# Sequence changes in a nanobody against a P-II protein

The target was nitrogen regulatory protein P-II 1/nitrogen regulatory protein P-II 2 from Streptacidiphilus.

Target sequence: MKLITAVLPASGFERVHEALRTLGIPGVTVTTVFARGVGPAHDEVYRGTRRRVELQPAVRLDLVTPDADAPDIVHVIAVAGVRGSIWVTPVERVVRIRTREWGETAL

Starting nanobody, numbered sequentially along the chain: QVQLVESGGGLVQAGGSLRLSCAASESLSSIKYVGWFRQAPGPEREFVATIRWSSGRTYYRNSVKGRFTISRDNAKNTVYLQMNNMKPEDTAVYYCAAQEGDYIDGEDIFDYWGQGTQVTVSS

Predicted structure:
């Protein structure tokens, strides 16, 4: 099992979410975050003070998938999102709380 | 270095069809994905369709699914995009791209790009 994590600018999230739905991915967890390096830094002027804004609002998505599917899911996220970061983590165990199913049946 | 050359672009009326070809200068056996992207008036180059070279599995932008078909010819090292029922919104420069390496954070997804071919759909 693999955990696929992506951090995307908000402009790319809807495209990625639609693409994953088309693949039939059963579940995706979405978290609103702030991230450096997801979009361009900019200056803001607020009450006469200039400051550099480097933390941008972004969306983190997480999903768990069988090892065999992980390369294709990473590919789909990458092409649909255009910008952002994707990383893959091994998952030792997955259990669905309601059914107590294990492994791939818990997805 | 793989060189990619697109052909088959041109002018077509709405509802018409075009077939794009992308010929590679050498074997694509080490390539993971080959795909089509387009640049319309606007800020970003858009994903259109990709094919996993080893399996032939295809992925489509939702707006072209059912109208466009990506395919490959392994023996000719060529990828095709059959575009049917074309709309004015499909007007763009279409680019062929190939991914050889694994995705690496902070790098371009596709390692090789063609020069592009213009497709114009008149109403």
């Amino acid at each position: 099992m693999k955990l696929i994590t992506a951090v995307l600018p908000a402009s790319g999230f809807e495209r990625v979410h639609e693409a994953l739905r088309t693949l039939g991915i059963p579940g995706v967890t979405v978290t609103t975050v702030f991230a450096r390096g997801v979009g361009p830094a900019h200056d803001e002027v607020y009450r006469g003070t200039r400051r550099r804004v480097e933390l941008q609002p972004a969306v983190r998505l997480d999903l768990v998938t069988p090892d065999a599917d992980a390369p294709d899911i990473v590919h789909v996220i990458a092409v649909a999102g255009v910008r952002g970061s994707i990383w893959v983590t091994p998952v030792e165990r997955v259990v669905r709380i309601r059914t107590r199913e294990w492994g791939e049946t818990a997805l | 270095q793989v060189q990619l050359v697109e052909s088959g672009g041109g002018l077509v009326q709405a509802g018409g069809s075009l077939r794009l070809s992308c010929a590679a200068s050498e074997s694509l056996s080490s390539i993971k994905y080959v795909g089509w992207f387009r640049q319309a008036p606007g800020p970003e180059r858009e994903f259109v369709a990709t094919i996993r070279w080893s399996s032939g599995r295809t992925y489509y932008r939702n707006s072209v699914k059912g109208r466009f078909t990506i395919s490959r010819d392994n023996a000719k090292n060529t990828v095709y995009l059959q575009m049917n029922n074309m709309k004015p919104e499909d007007t763009a420069v279409y680019y062929c791209a190939a991914q050889e390496g694994d995705y690496i954070d902070g790098e371009d997804i596709f390692d090789y790009w063609g020069q592009g071919t213009q497709v114009t759909v008149s109403s």

All structures and outcomes described here were computed, and none was measured in an experiment.

## 1. Y33F

Y33F, in CDR1, ranked lower than the starting design, which served as the baseline. Tyr33 had hydrogen-bonded to target Asp72 and rested against target His75. Phenylalanine lacks the hydroxyl for that bond, a possible cost in this sequence, but the variant could not be placed reliably on the target.

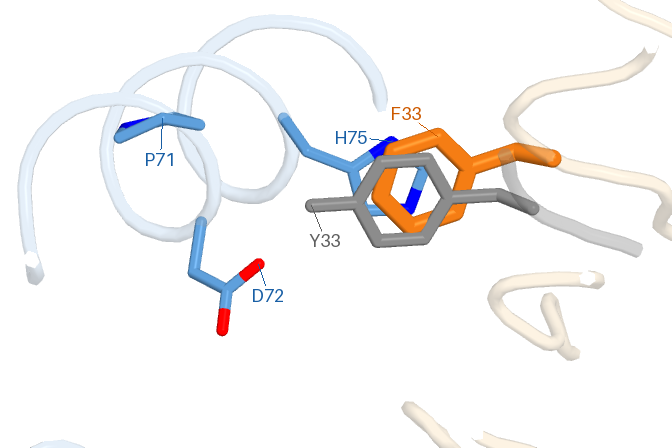
Y33F, with the old side chain in gray, the new one in orange and target Pro71, Asp72 and His75 in blue. Dashes in these pictures mark polar contacts in a single prediction; the text goes by what most predictions agree on, which may be fewer bonds.

## 2. Y33F+T50F+R57K

Y33F+T50F+R57K was predicted to weaken binding. In CDR2, Thr50 had hydrogen-bonded to target His75, and Arg57 had formed a salt bridge with target Asp72. A bulky Phe50 cannot supply the threonine's hydrogen bond, but the modelled complex was uncertain, and Y33F alone had already ranked lower.

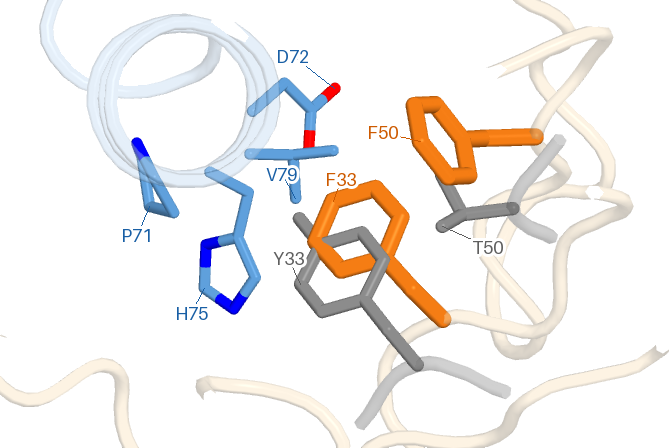
Y33F and T50F beside target Pro71, Asp72, His75 and Val79.

## 3. I109P

The CDR3 change I109P left the ranking essentially unchanged and was not kept. Ile109 had lain against target Ala78, which proline only grazed, while binder Phe110 gained contact with target His75. These shifts may have offset each other.

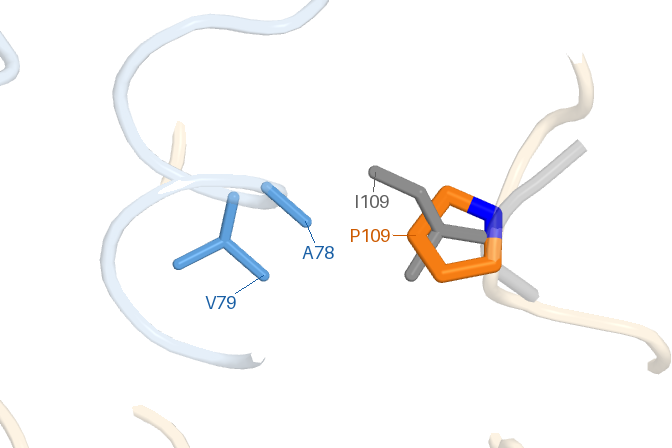
I109P beside target Ala78 and Val79.

## 4. Q99L

Q99L ranked about level with the baseline and was set aside. Gln99, in CDR3, had brushed target His75, whereas leucine made no consistent contact. Binder Ile109 reached target Val79, but the salt bridge from binder Glu44 to target Arg15 disappeared, along with packing against target Glu18 and a hydrogen bond to target Ser85.

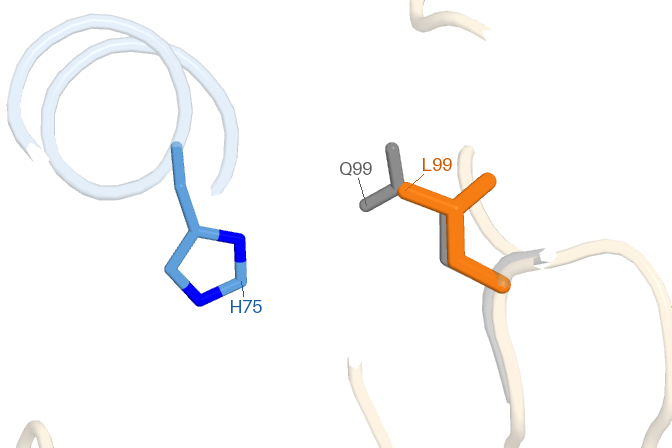
Q99L near target His75.

## 5. Y59R+Y103F+D105Y

Predicted binding weakened with Y59R+Y103F+D105Y. Tyr59, in CDR2, had contacted target Leu23, Asp72, His75 and Val76, while Tyr103 and Asp105 in CDR3 had hydrogen-bonded to the target's Gly84 backbone and Ser85, respectively. Arginine may suit the partly nonpolar site of Tyr59 poorly, although no dependable structure emerged and the changes were not separated.

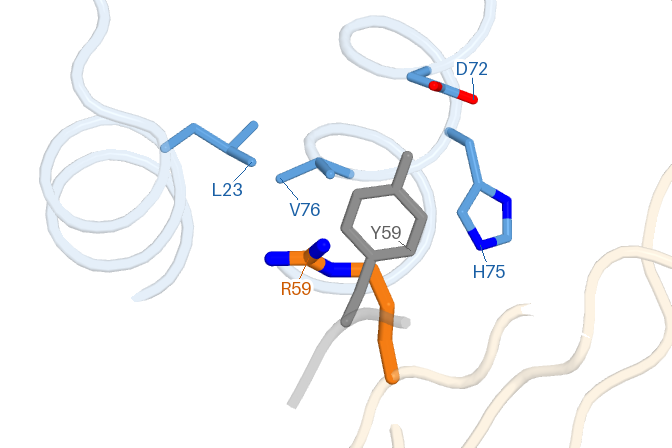
Y59R among target Leu23, Asp72, His75 and Val76.

## 6. Y103M+D105E+F110I

Y103M+D105E+F110I made little difference to the ranking, and the baseline stood. Of the tyrosine's contacts, Met103 retained only target Ile86, while binder positions 105 and 110 lost touch with target Ser85 and Val79. Binder Tyr59 left target His75, but binder Gln99 gained a hydrogen bond to it, perhaps compensating for the losses.

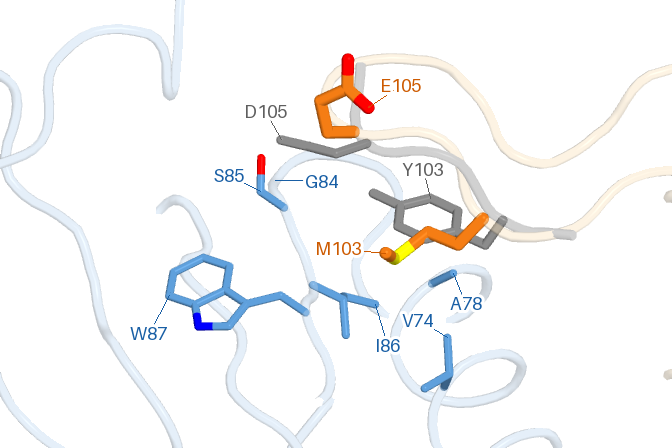
Y103M and D105E with target Val74, Ala78 and Gly84 through Trp87.

## 7. Y33F+I109P+F110L

Y33F+I109P+F110L ranked higher and became the baseline. Phe33 gave up the hydrogen bond to target Asp72 but lay against both that residue and His75. Pro109 and Leu110 preserved nonpolar contacts with target Ala78 and Val79. Binder Arg57 gained a salt bridge to target Asp69, and binder Gln99 hydrogen-bonded to target His75, which binder Tyr59 no longer touched.

Alone, Y33F had ranked lower and I109P about level, so the gain presumably depended on F110L or on the combination.

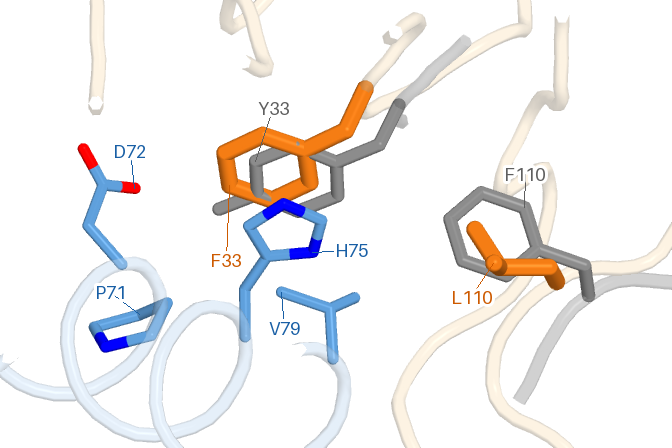
Y33F and F110L with target Pro71, Asp72, His75 and Val79.

## 8. R52Y+D105I+L110Y

R52Y+D105I+L110Y ranked far below the new baseline. Arg52, in CDR2, had formed a salt bridge with target Asp72, and binder Asp105 had hydrogen-bonded to target Ser85 and the Ile86 backbone. The changes removed both charges and enlarged the side chain facing target Val79. Losing the salt bridge was a plausible cause, but the model was too uncertain to show new contacts.

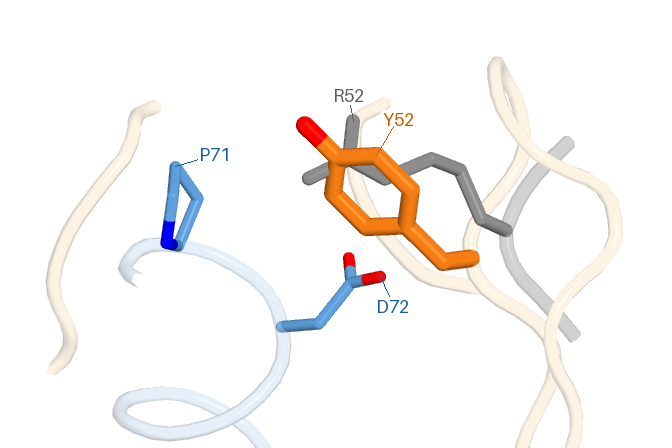
R52Y beside target Pro71 and Asp72.

## 9. I104P

I104P was predicted to strengthen binding and was carried forward. Ile104 had made no consistent target contact, and proline only skimmed target Val74 and Ala78. Its CDR3 neighbours Asp102 and Tyr103 both gained contact with target Pro71, while Tyr103 left target Ala78 and Ile86, and binder Asp105 lost its hydrogen bond to target Ser85. Proline restricts the backbone, so it may have favored a loop shape better suited to this target helix.

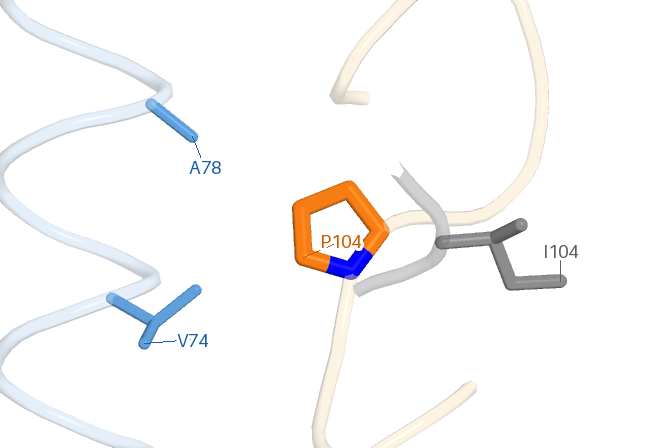
I104P near target Val74 and Ala78, with the old binder laid onto the new pose.

## 10. E107D

The ranking hardly moved with E107D, which was not adopted. Neither side chain at this CDR3 position engaged the target consistently, and shortening it preserved the negative charge, in keeping with the neutral result.

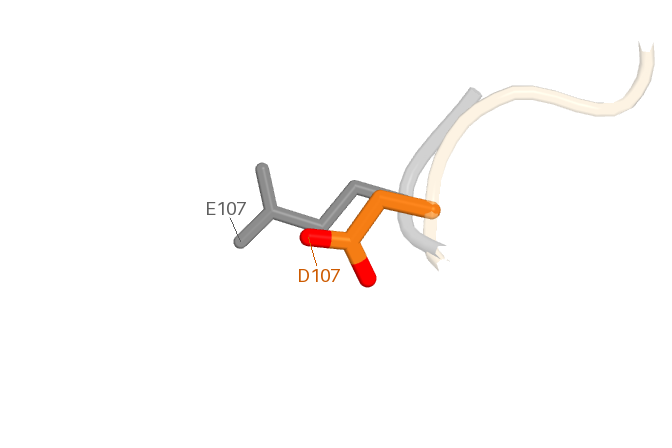
E107D, with no target residue close enough to be drawn.

## 11. F33L+R57N+P109L

F33L+R57N+P109L was predicted to weaken binding greatly. Binder Phe33 had contacted target Asp72 and His75, and binder Pro109 target Ala78, whereas binder Arg57 by now only grazed target Asp69 and Asp72. The new contacts could not be established. Removing the ring at position 33 was one candidate cause, which this variant did not isolate.

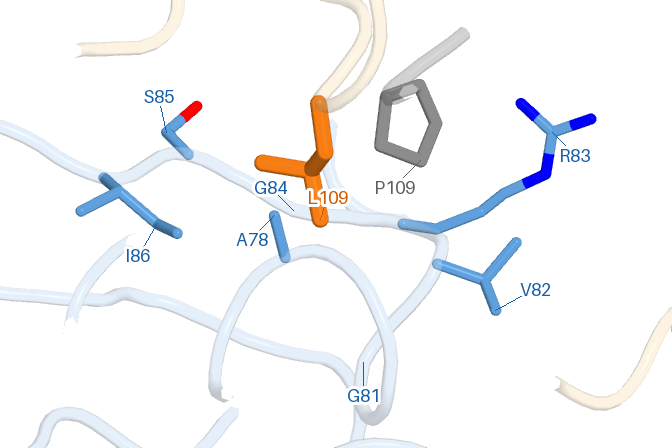
P109L with target Ala78 and Gly81 through Ile86.

## 12. F33Y+R52Y+P104V

A much lower ranking followed F33Y+R52Y+P104V. The variant restored the hydroxyl at position 33, removed the charge that paired with target Asp72 and replaced the recently adopted proline. It yielded no trustworthy structure. Both variants containing R52Y fell sharply, suggesting that the salt bridge mattered, though each carried other changes.

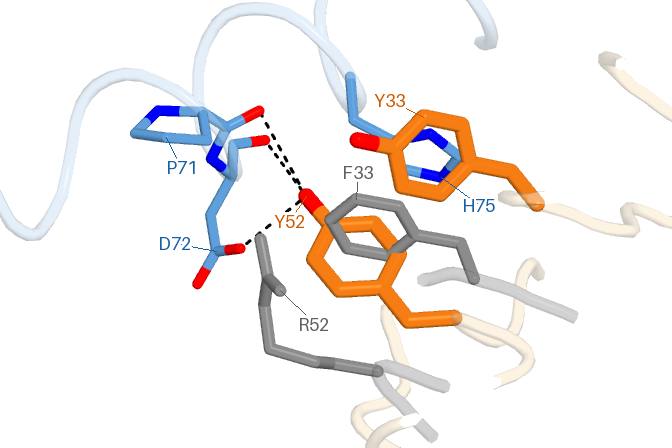
R52Y and F33Y beside target Pro71, Asp72 and His75.

## 13. F33L

On its own, F33L ranked far lower than the baseline. Leucine is nonpolar but lacks the broad, flat face that Phe33 had presented to target Asp72 and His75. Although its placement was uncertain, the result suggested a need for an aromatic ring here, and this change could have sufficed for the drop in variant 11.

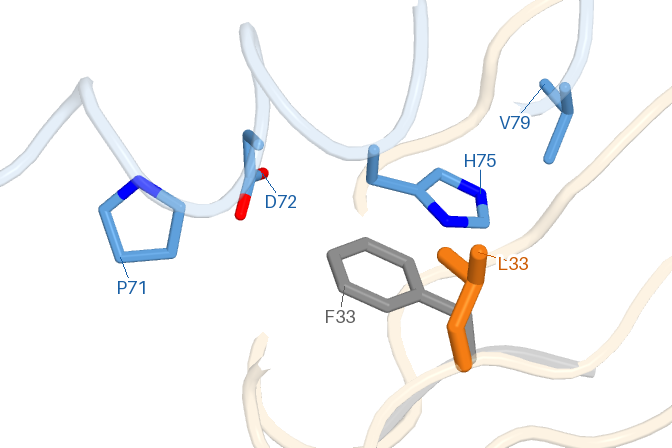
F33L near target Pro71, Asp72, His75 and Val79, with the variant laid onto the earlier design's pose.

## 14. G101S+D105Q+E107D

With G101S+D105Q+E107D the design ranked higher, giving a new baseline. None of these CDR3 positions held a consistent target contact before or after, but binder Tyr103 gained contact with target Val88. An indirect effect on loop shape was possible. E107D alone had been neutral, and no single change could be credited.

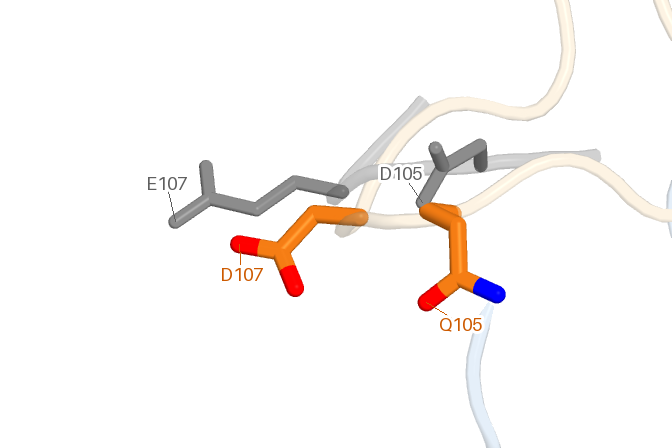
E107D and D105Q, with no target residue near enough to be shown.

## 15. R52K+D102I+P109L

Predicted binding weakened sharply with R52K+D102I+P109L. Yet Lys52 kept the salt bridge to target Asp72, and Ile102 and Leu109 still met target Pro71 and Ala78, so these contacts did not explain the drop. Shifts elsewhere may have contributed: binder Arg61 approached the like-charged target Arg15, and binder Tyr59 and Lys65 lost their packing with target Asp72 and Thr22, respectively.

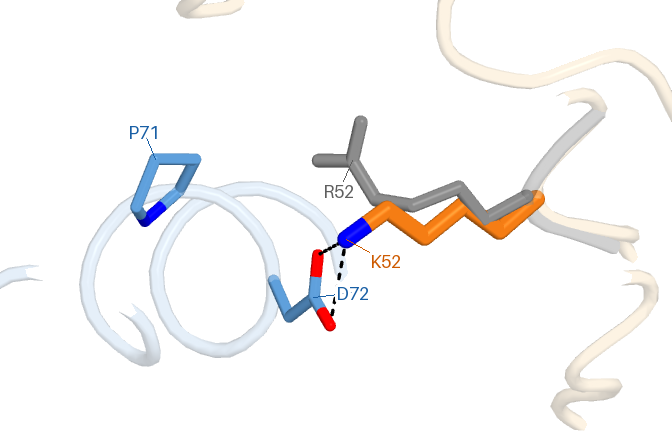
R52K beside target Pro71 and Asp72.

## 16. T50Q+R57N+Y103F

T50Q+R57N+Y103F ranked much lower. Binder Thr50 had hydrogen-bonded to target His75, binder Tyr103 had lain against target Pro71, Val74 and Val88, and binder Arg57 had been peripheral. The longer glutamine may not fit where threonine did, but without a reliable structure or separate tests the cause remained open.

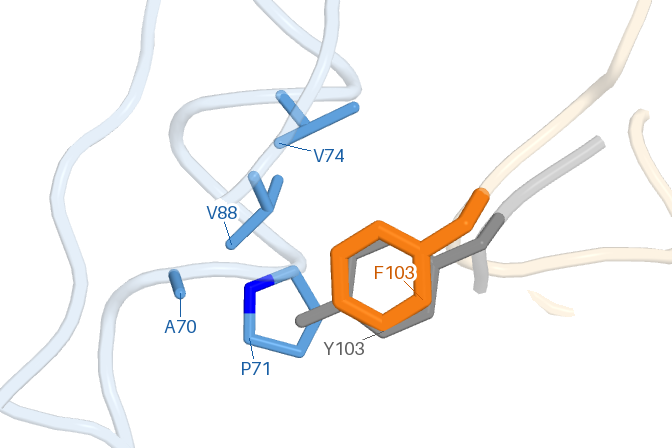
Y103F among target Ala70, Pro71, Val74 and Val88.

## 17. P109I

P109I, a return to the starting residue, ranked about the same as the baseline and was not retained. Isoleucine contacted target Ala78 as proline had, suggesting that either nonpolar side chain could serve there.

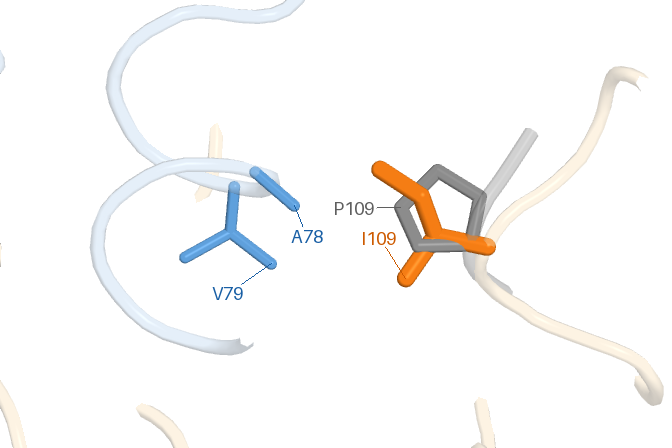
P109I beside target Ala78 and Val79.

## Final design and what the predictions favored

Variant 14 was the best overall, ranking far higher than the start with a confidently predicted interface. It carried Y33F+G101S+I104P+D105Q+E107D+I109P+F110L.

Final sequence: QVQLVESGGGLVQAGGSLRLSCAASESLSSIKFVGWFRQAPGPEREFVATIRWSSGRTYYRNSVKGRFTISRDNAKNTVYLQMNNMKPEDTAVYYCAAQESDYPQGDDPLDYWGQGTQVTVSS

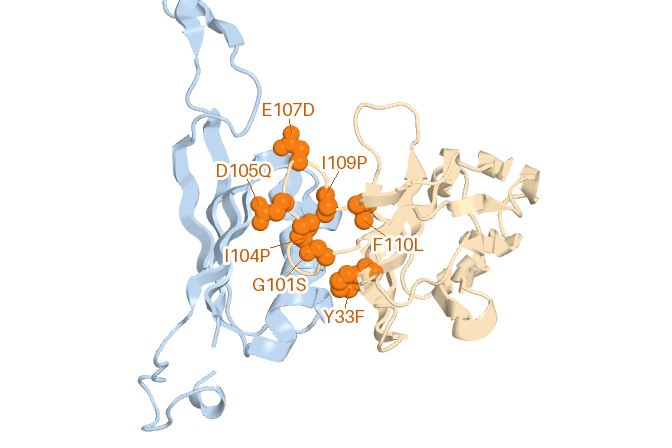
The final complex, with the target in pale blue, the binder in pale orange and side chains that differ from the start as orange spheres.

The predictions favored a binder built around target Asp72 and His75, on one helix. Asp72 received a salt bridge from binder Arg52 and a hydrogen bond from binder Tyr59, whose side chain also met target Leu23 and Val76. His75 hydrogen-bonded to the binder's small, polar Thr50 and to its Gln99. An aromatic ring at binder position 33 covered both target residues, with phenylalanine bringing a gain only alongside I109P+F110L.

Nonpolar contacts surrounded this centre: binder Tyr103 with target Pro71, Val74 and Val88, proline or isoleucine at binder position 109 with target Ala78, and framework Phe37 and Phe47 with target Val79. Framework Glu44 and Asn62 supplied polar partners for target Arg15 and Glu18. Proline was favored at binder position 104, probably for loop shape.

The clearest change to avoid was leucine at binder position 33. The predictions also disfavored every variant that enlarged Thr50 or replaced Arg52, Arg57 or Tyr59, and both that carried Y103F, although these binder changes were tested only in combinations.